The starting design is a minibinder of 81 residues, folded into three helices and set against subunit F of an A-type ATP synthase from an unclassified member of Candidatus Micrarchaeota. Its second helix runs along a largely hydrophobic surface, flanked by the other two. All structures here are computer models of target and binder together, and the binding outcomes are predictions drawn from them, not measurements.

Target sequence: MEKIIVIGDKQTALGFGVAGVKDSFEAKNNDAEELTAQVLAREDAGILVVTTEVMDSLSLKTRKTLQESSKPVVIVIPSTRESVGKGDDIAAMVKKAIGIELK

Starting design: SLERMVEAIRKLVEKAEEYAGNPRKARILIQVAGIFVPFYLEAKREEEEGEEEEELEEEVEEIAEEMEKLARETVEAVESQ

Predicted structure:
Amino acid sequence: MEKIIVIGDKQTALGFGVAGVKDSFEAKNNDAEELTAQVLAREDAGILVVTTEVMDSLSLKTRKTLQESSKPVVIVIPSTRESVGKGDDIAAMVKKAIGIELK
Amino acid sequence: SLERMVEAIRKLVEKAEEYAGNPRKARILIQVAGIFVPFYLEAKREEEEGEEEEELEEEVEEIAEEMEKLARETVEAVESQ
Repeated sequence: MEKIIVIGDKQTALGFGVAGVKDSFEAKNNDAEELTAQVLAREDAGILVVTTEVMDSLSLKTRKTLQESSKPVVIVIPSTRESVGKGDDIAAMVKKAIGIELK
Repeated sequence: SLERMVEAIRKLVEKAEEYAGNPRKARILIQVAGIFVPFYLEAKREEEEGEEEEELEEEVEEIAEEMEKLARETVEAVESQ
């Protein structure tokens, strides 16, 4: 069974963890490279979710490896802390994401 | 209700696992889950930091209902490919 693994900031890791992702890790200090390497070495890694900040903290070599990976499929998500709450239109954000990827 | 928000995110994650071999469908489901997470965390923070007022509880419930609707629409869109 292919697994989803998350590497992100504390809040992102917490949110995906409560939603059922068993391998949801906070990248602390300089451990993003090691966490990524561990995921790439796993036979059961089907999807790797990383936040933009974590991706930006990686070496150029590691970023290229993730960008070119077909297993795991690497999905980059933003940490959108400043865009949450009043004034944000969750439906518009979702429909934009659906429209971009399915068209 | 925070539990409704979590369930909406969980459904997206579980569906994404089913599509691990389909990068396009999996990406959409995870990106939508990623959009939901900050809204859930903000609602959770407000519940923990402040007194719950009826107006705040109504706002949280409205967001939860929207998430449930959007999760269903996202799954339907992905499965209609």

In helix 2, Ile30 rests against target Val49 and Ile75, Val37 against target Gly15 and Phe16, and Phe39 among target Val84, Asp88, Ile90 and Met93. Helix 1 covers target Val18 and Ala19, while helix 3 meets target Ile90 and Ala91. Residues belong to the binder unless marked as the target's. Each step edits the parent sequence, meaning the best design so far.

The first step, Ala20Ser + Arg24Glu + Phe36Trp, is expected to reduce affinity. Ser20 gains a hydrogen bond to target Glu2, and Trp36 reaches target Val94. Glu24, however, loses the arginine's hydrogen bond to the backbone of target Glu101 and its contact with target Leu102. Putting an acid near that glutamate may outweigh the gains.

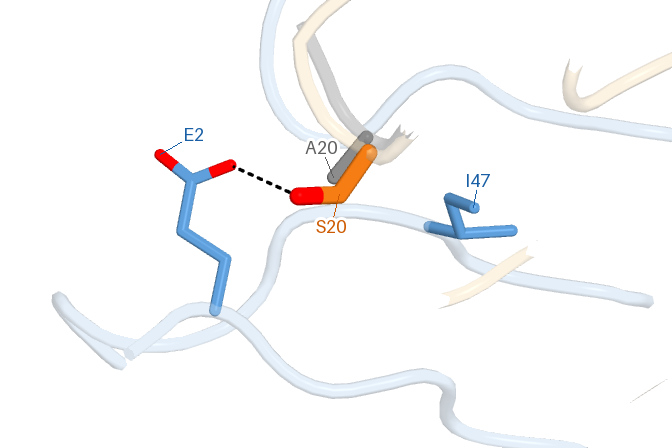
Ala20Ser beside target Glu2 and Ile47, with the old side chain gray, the new one orange and target residues blue. Here and below, any dashes link polar atoms that lie close in one sampled model; the text follows the consensus of the predictions, so the two can differ.

Pro23Arg + Arg27Pro + Val32Glu + Tyr40Lys ranks far lower, and the model cannot place the binder with any certainty. Proline inside helix 2 could disrupt the backbone where Arg27 had bonded to target Val74, and Glu32 puts a charge where valine met target Val94. Both are plausible causes, though neither can be checked.

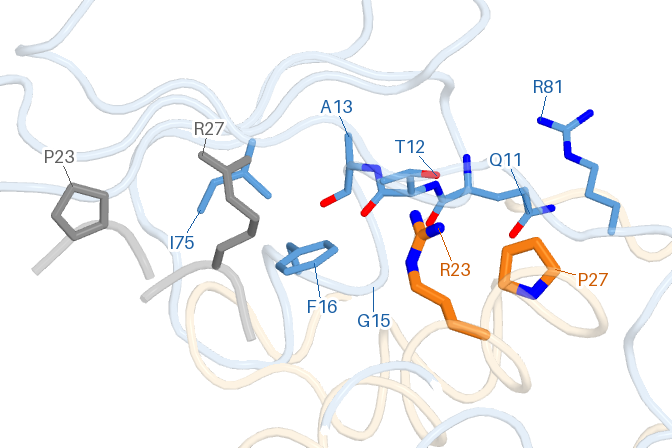
Arg27Pro and Pro23Arg, with the variant laid onto the earlier pose and target residues including Phe16 and Ile75 drawn.

With Ile30Thr + Gln31Leu + Glu59Asp + Glu73Arg, the design is expected to be a much weaker binder. Thr30 trades target Val49 for target Ile47 and brings a hydroxyl into a nonpolar patch, a likely cost. Leu31 finds target Ala97, while the two edited helix 3 residues make no lasting contact.

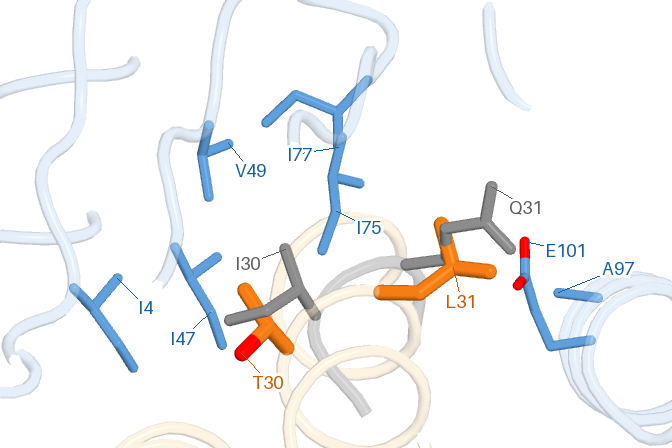
Ile30Thr and Gln31Leu near target Ile47, Val49, Ile75 and Ala97.

Ile9Val + Phe39Leu + Met67Arg is expected to reduce affinity sharply. Val9 still meets target Ala19, but Leu39 gives up target Asp88 and Met93, and Arg67 only grazes target Ile90, which methionine had covered. Thinner hydrophobic cover in this region may explain the drop.

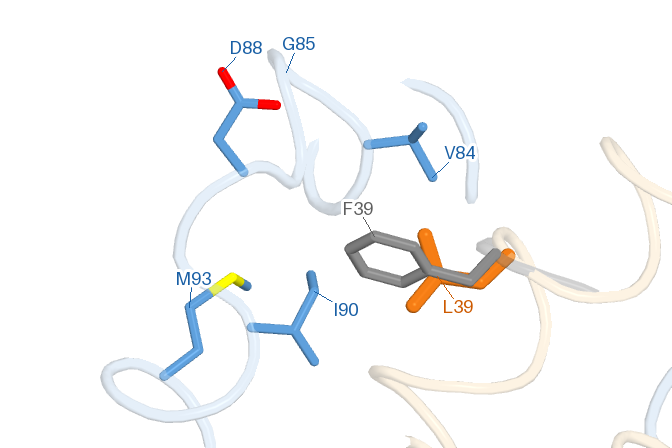
Phe39Leu among target Val84, Asp88, Ile90 and Met93.

The next step, Ile9Lys + Gln31Glu + Ala77Leu, ranks lower. Leu77 picks up target Leu102, and Lys9 stays against target Ala19, though a charge is a poor match for a methyl group. Glu31 sits close to target Glu101, where repulsion between the acids probably counts against it.

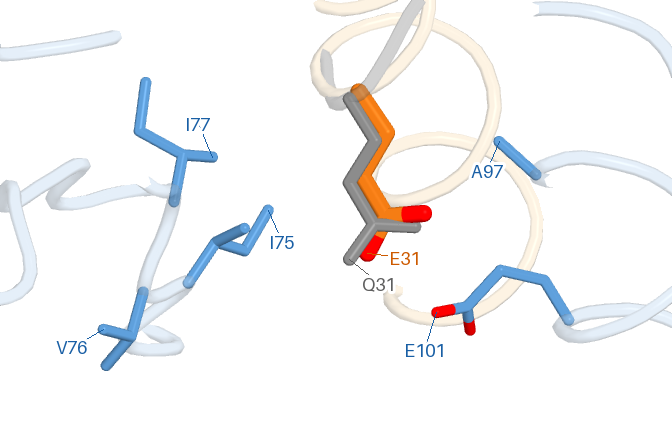
Gln31Glu near target Val76 and Glu101.

Ile9Arg + Glu17Leu + Arg27Phe gives what is expected to be a far weaker binder. Arg9 leaves target Ala19, and Phe27 keeps target Ile75 but cannot make the arginine's hydrogen bond to the backbone of target Val74. Leu17 holds target Ile4. The whole binder shifts, so the cause is hard to localize.

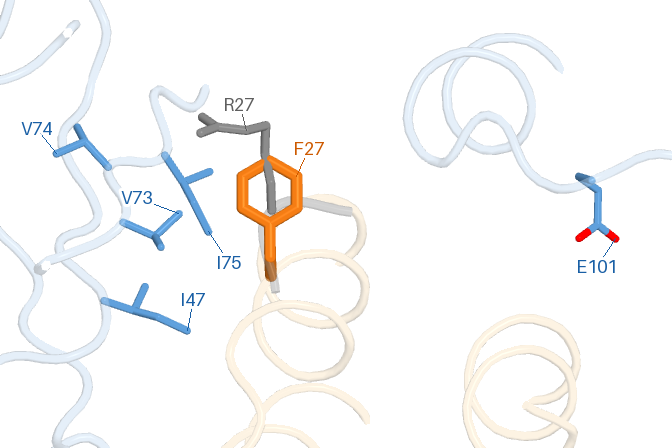
Arg27Phe beside target Val74, Ile75 and Glu101.

Ala26Lys + Ile28Thr + Leu41Tyr + Gln81Glu is expected to reduce affinity. Lys26 reaches target Ile47, although Ala20 loses it, and Tyr41 adds target Leu14. Thr28 lets go of target Glu101 and offers target Ile98 and Leu102 a smaller, more polar surface, which may be the cost. Glu81 keeps target Leu102. Nothing has yet displaced the starting design as the parent sequence.

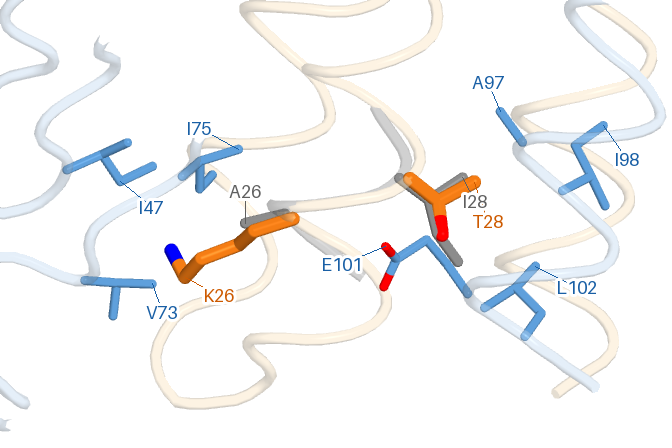
Ile28Thr and Ala26Lys near target Ile47, Ile98 and Leu102.

Gly34Ala + Leu41Val + Lys44Arg + Ala77Tyr is expected to enhance affinity. Ala34 sets a methyl against target Ile77, which glycine hardly reached, and alanine generally steadies a helix. Val41 retains target Gln11, Arg44 newly meets target Leu14, and Tyr77 lies against target Ile100. Gln31 also gains a hydrogen bond to the backbone of target Val76. The credit cannot be divided, and all four edits enter the parent sequence.

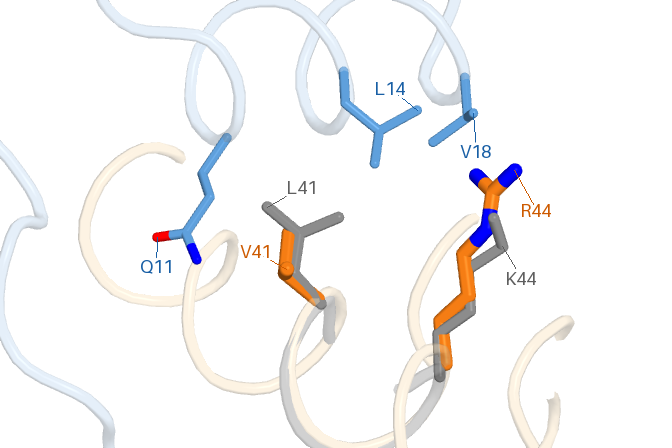
Leu41Val and Lys44Arg beside target Gln11, Leu14 and Val18.

On this new background, Phe39Leu + Tyr40Phe + Tyr77Asp ranks far lower. Phe40 still meets target Val18, but Leu39 keeps only target Ile90, and Asp77 loses target Ile100. A short, charged side chain seems ill suited to that nonpolar end of the target. The Gln31 hydrogen bond also disappears.

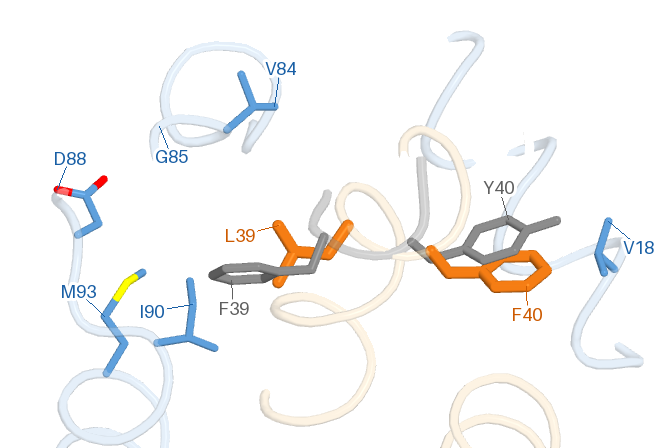
Phe39Leu and Tyr40Phe with target Val18, Val84, Ile90 and Met93.

Val13Leu + Pro23Ala + Phe39Arg + Tyr77Leu ranks about level, leaving the parent sequence unchanged. Leu13 trades target Val21 for target Ile4 and Ala19, Ala23 keeps target Val73, and Leu77 moves to target Ile98 and Leu102. Arg39 retains only target Ile90, so either the ring is dispensable or the other edits make up for it.

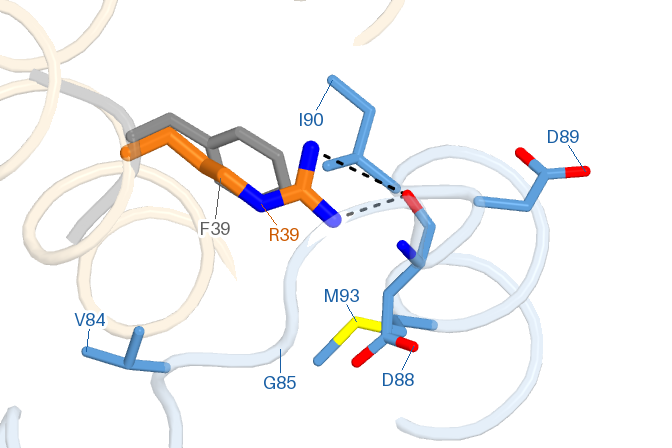
Phe39Arg near target Asp88, Asp89 and Ile90.

Ile30Trp + Ile35Met + Glu42Val is expected to reduce affinity greatly. Trp30 leaves target Val49 and Ile75 for target Ile4, Val21 and Ile47, while Val13, Glu17 and Ala20 each lose a contact. The large ring may be crowding out helix 1. Met35 exchanges target Val94 for target Ala97, and Val42 meets target Arg81 and Val84.

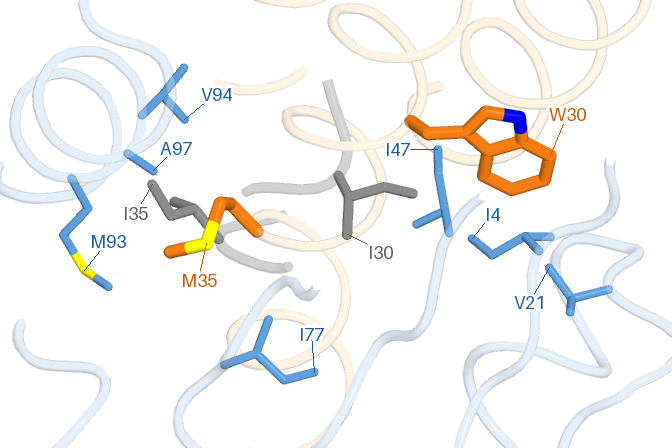
Ile30Trp and Ile35Met with target Ile4, Val21, Ile47, Met93 and Ala97.

Pro23Tyr + Val32Leu + Ala34Leu yields a design expected to be a much weaker binder. Tyr23 adds target Ile75, and Leu34 adds target Thr12 and Phe16, yet Leu32 loses target Ile98 and Gln31 loses its hydrogen bond. The extra bulk perhaps keeps helix 2 from seating closely.

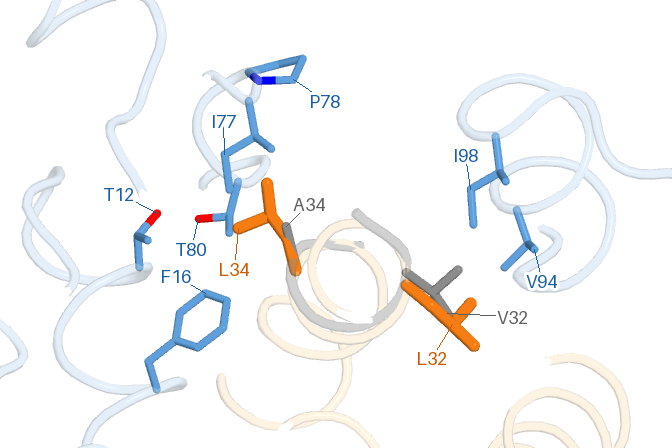
Ala34Leu and Val32Leu near target Thr12, Phe16, Ile77, Val94 and Ile98.

Glu17Ile + Ala33Gln + Phe39Trp + Tyr40Leu ranks far below the parent sequence. Ile17, Gln33 and Leu40 keep their partners, but Trp39 misses target Val84 and Met93 despite its size. Val13 loses target Phe16, possibly crowded by the longer, polar Gln33 on the same ring, and the Gln31 bond is lost.

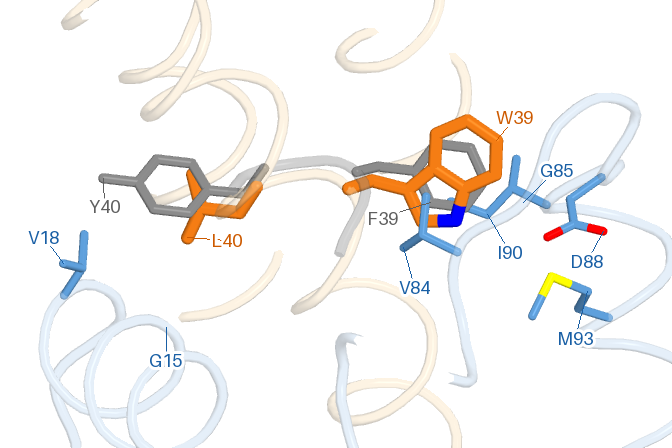
Phe39Trp and Tyr40Leu with target Val18, Asp88, Ile90 and Met93.

Arg10Glu + Lys69Arg + Leu70Phe is expected to leave affinity essentially unchanged and is not carried forward. Glu10 gives up a hydrogen bond to the backbone of target Val18 but stays on target Ala19. Phe70 keeps target Ala91 without target Ile90, and position 69 remains away from the target. Neither lost contact appears essential.

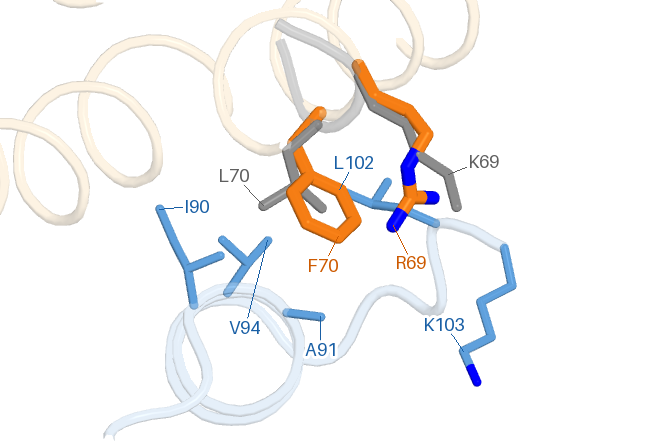
Leu70Phe and Lys69Arg near target Ile90, Ala91 and Val94.

For Glu17Asp + Ala33Val + Ala34Val + Tyr77Thr, the expectation is a far weaker binder. Asp17 keeps target Ile4, but Thr77 loses target Ile100. Both new valines lie against target Phe16, which Val37 no longer reaches, and Gln31 switches its bond from target Val76 to target Glu101. Adjacent branched side chains may strain the helix or overfill this spot.

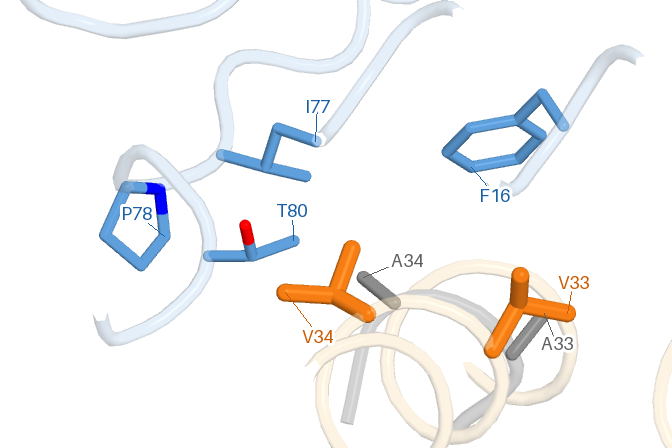
Ala34Val and Ala33Val beside target Phe16 and Ile77.

Ile30Trp + Ala34Ser + Phe36Val + Val41Thr ranks much lower. This time Trp30 keeps target Val49 and Ile75 and spreads as far as target Phe16 and Val21. The other edited residues hold their partners, but Ala20 loses target Ile47, Val37 loses target Gly15, and the Gln31 bond breaks. Broader contact at one position seems to come at the expense of the surrounding fit.

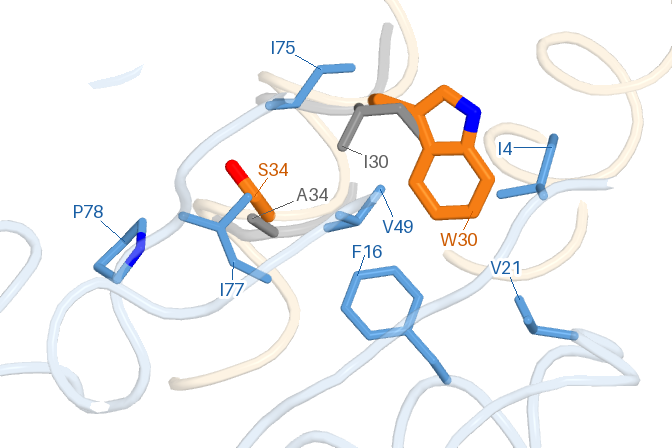
Ile30Trp and Ala34Ser among target Phe16, Val49, Ile75 and Ile77.

Val13Leu + Glu17Gln + Ile35Val is expected to give a stronger binder. Leu13 keeps target Phe16 and trades target Val21 for target Ala19, while Val35 preserves target Met93 and Val94. Gln17 extends beyond target Ile4 to target Met1 and Glu2, forming a hydrogen bond to the latter's backbone. An amide can donate that bond and carries no charge to repel the glutamate, which plausibly helps, though no variant isolates it. All three edits join the parent sequence.

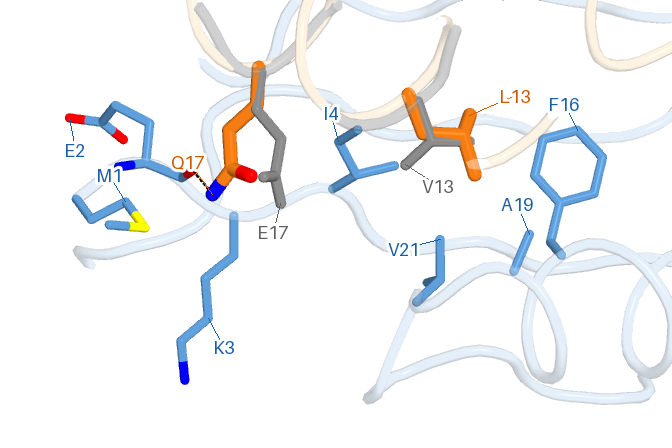
Glu17Gln and Val13Leu with target Met1, Glu2, Ile4, Phe16 and Ala19.

Ala34Leu + Val37Asp + Pro38Leu + Leu70Glu is expected to reduce affinity steeply. Asp37 abandons target Gly15 and Phe16, probably because a carboxylate suits that nonpolar surface poorly. Leu38 loses target Thr80, and Glu70 loses target Ile90. Leu34 keeps target Ile77 but again coincides with loss of the Gln31 bond.

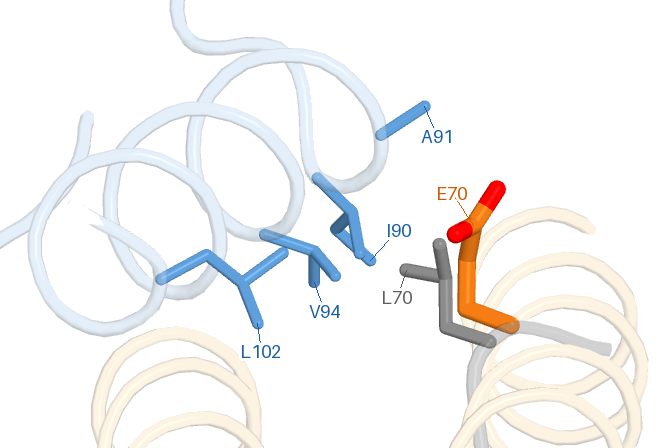
Leu70Glu near target Ile90, Ala91 and Val94.

Val6Ile + Val35Thr + Leu70Arg ranks lower. Ile6 stays on target Val18, but Thr35, similar to valine in shape yet polar, only brushes target Met93 and Val94. Arg70 loses target Ile90, as Phe70 did without evident harm, so added polarity is the likelier problem. Glu66 also ends up near the like-charged target Asp89.

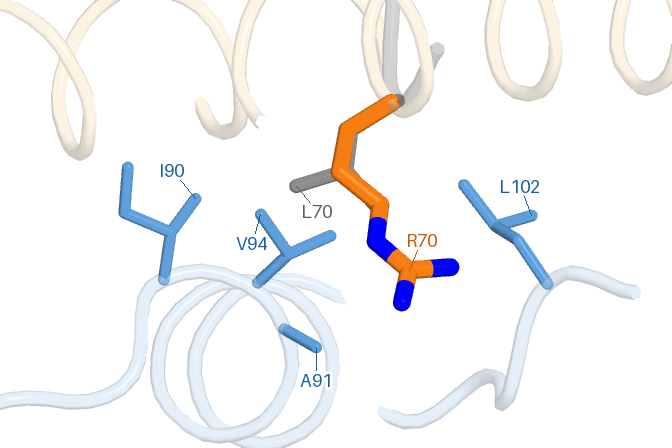
Leu70Arg near target Ile90, Ala91 and Val94.

The best design overall therefore carries Val13Leu + Glu17Gln + Gly34Ala + Ile35Val + Leu41Val + Lys44Arg + Ala77Tyr. It is expected to be a stronger binder than the starting design, and its interface is modeled with confidence.

Final design: SLERMVEAIRKLLEKAQEYAGNPRKARILIQVAAVFVPFYVEARREEEEGEEEEELEEEVEEIAEEMEKLARETVEYVESQ

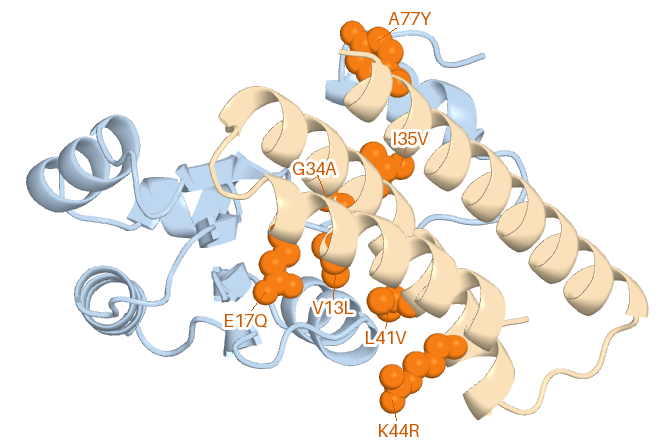
The whole final complex, with the target pale blue, the binder pale orange and side chains that differ from the start as orange spheres.

For this target, the predictions favor a closely seated, mostly nonpolar helix 2, with the caution that every edit was tested alongside others. They favor Ile30 against target Val49 and Ile75, small side chains at 33 and 34, with Ala34 meeting target Ile77, and valines at 32, 35 and 37 covering target Val94, Met93 and Phe16. Phe39 gives the broadest cover around target Ile90, although arginine was tolerated in one combination. The flanks suit hydrophobic residues: Ile9 and Leu13 against target Ala19, leucine or phenylalanine at 70 by target Ala91, and tyrosine or perhaps leucine at 77 near target Ile100 and Leu102. Neutral glutamines at 17 and 31 supply hydrogen bonds to the backbone of target Glu2 and Val76.

The predictions disfavor tryptophan at 30, anything larger than alanine at 33 or 34, and proline at 27. They also weigh against polar or charged replacements at 9, 30, 32, 35, 37 and 77, and against new acids near target Glu101. Added bulk appears worthwhile only where the neighboring contacts survive it.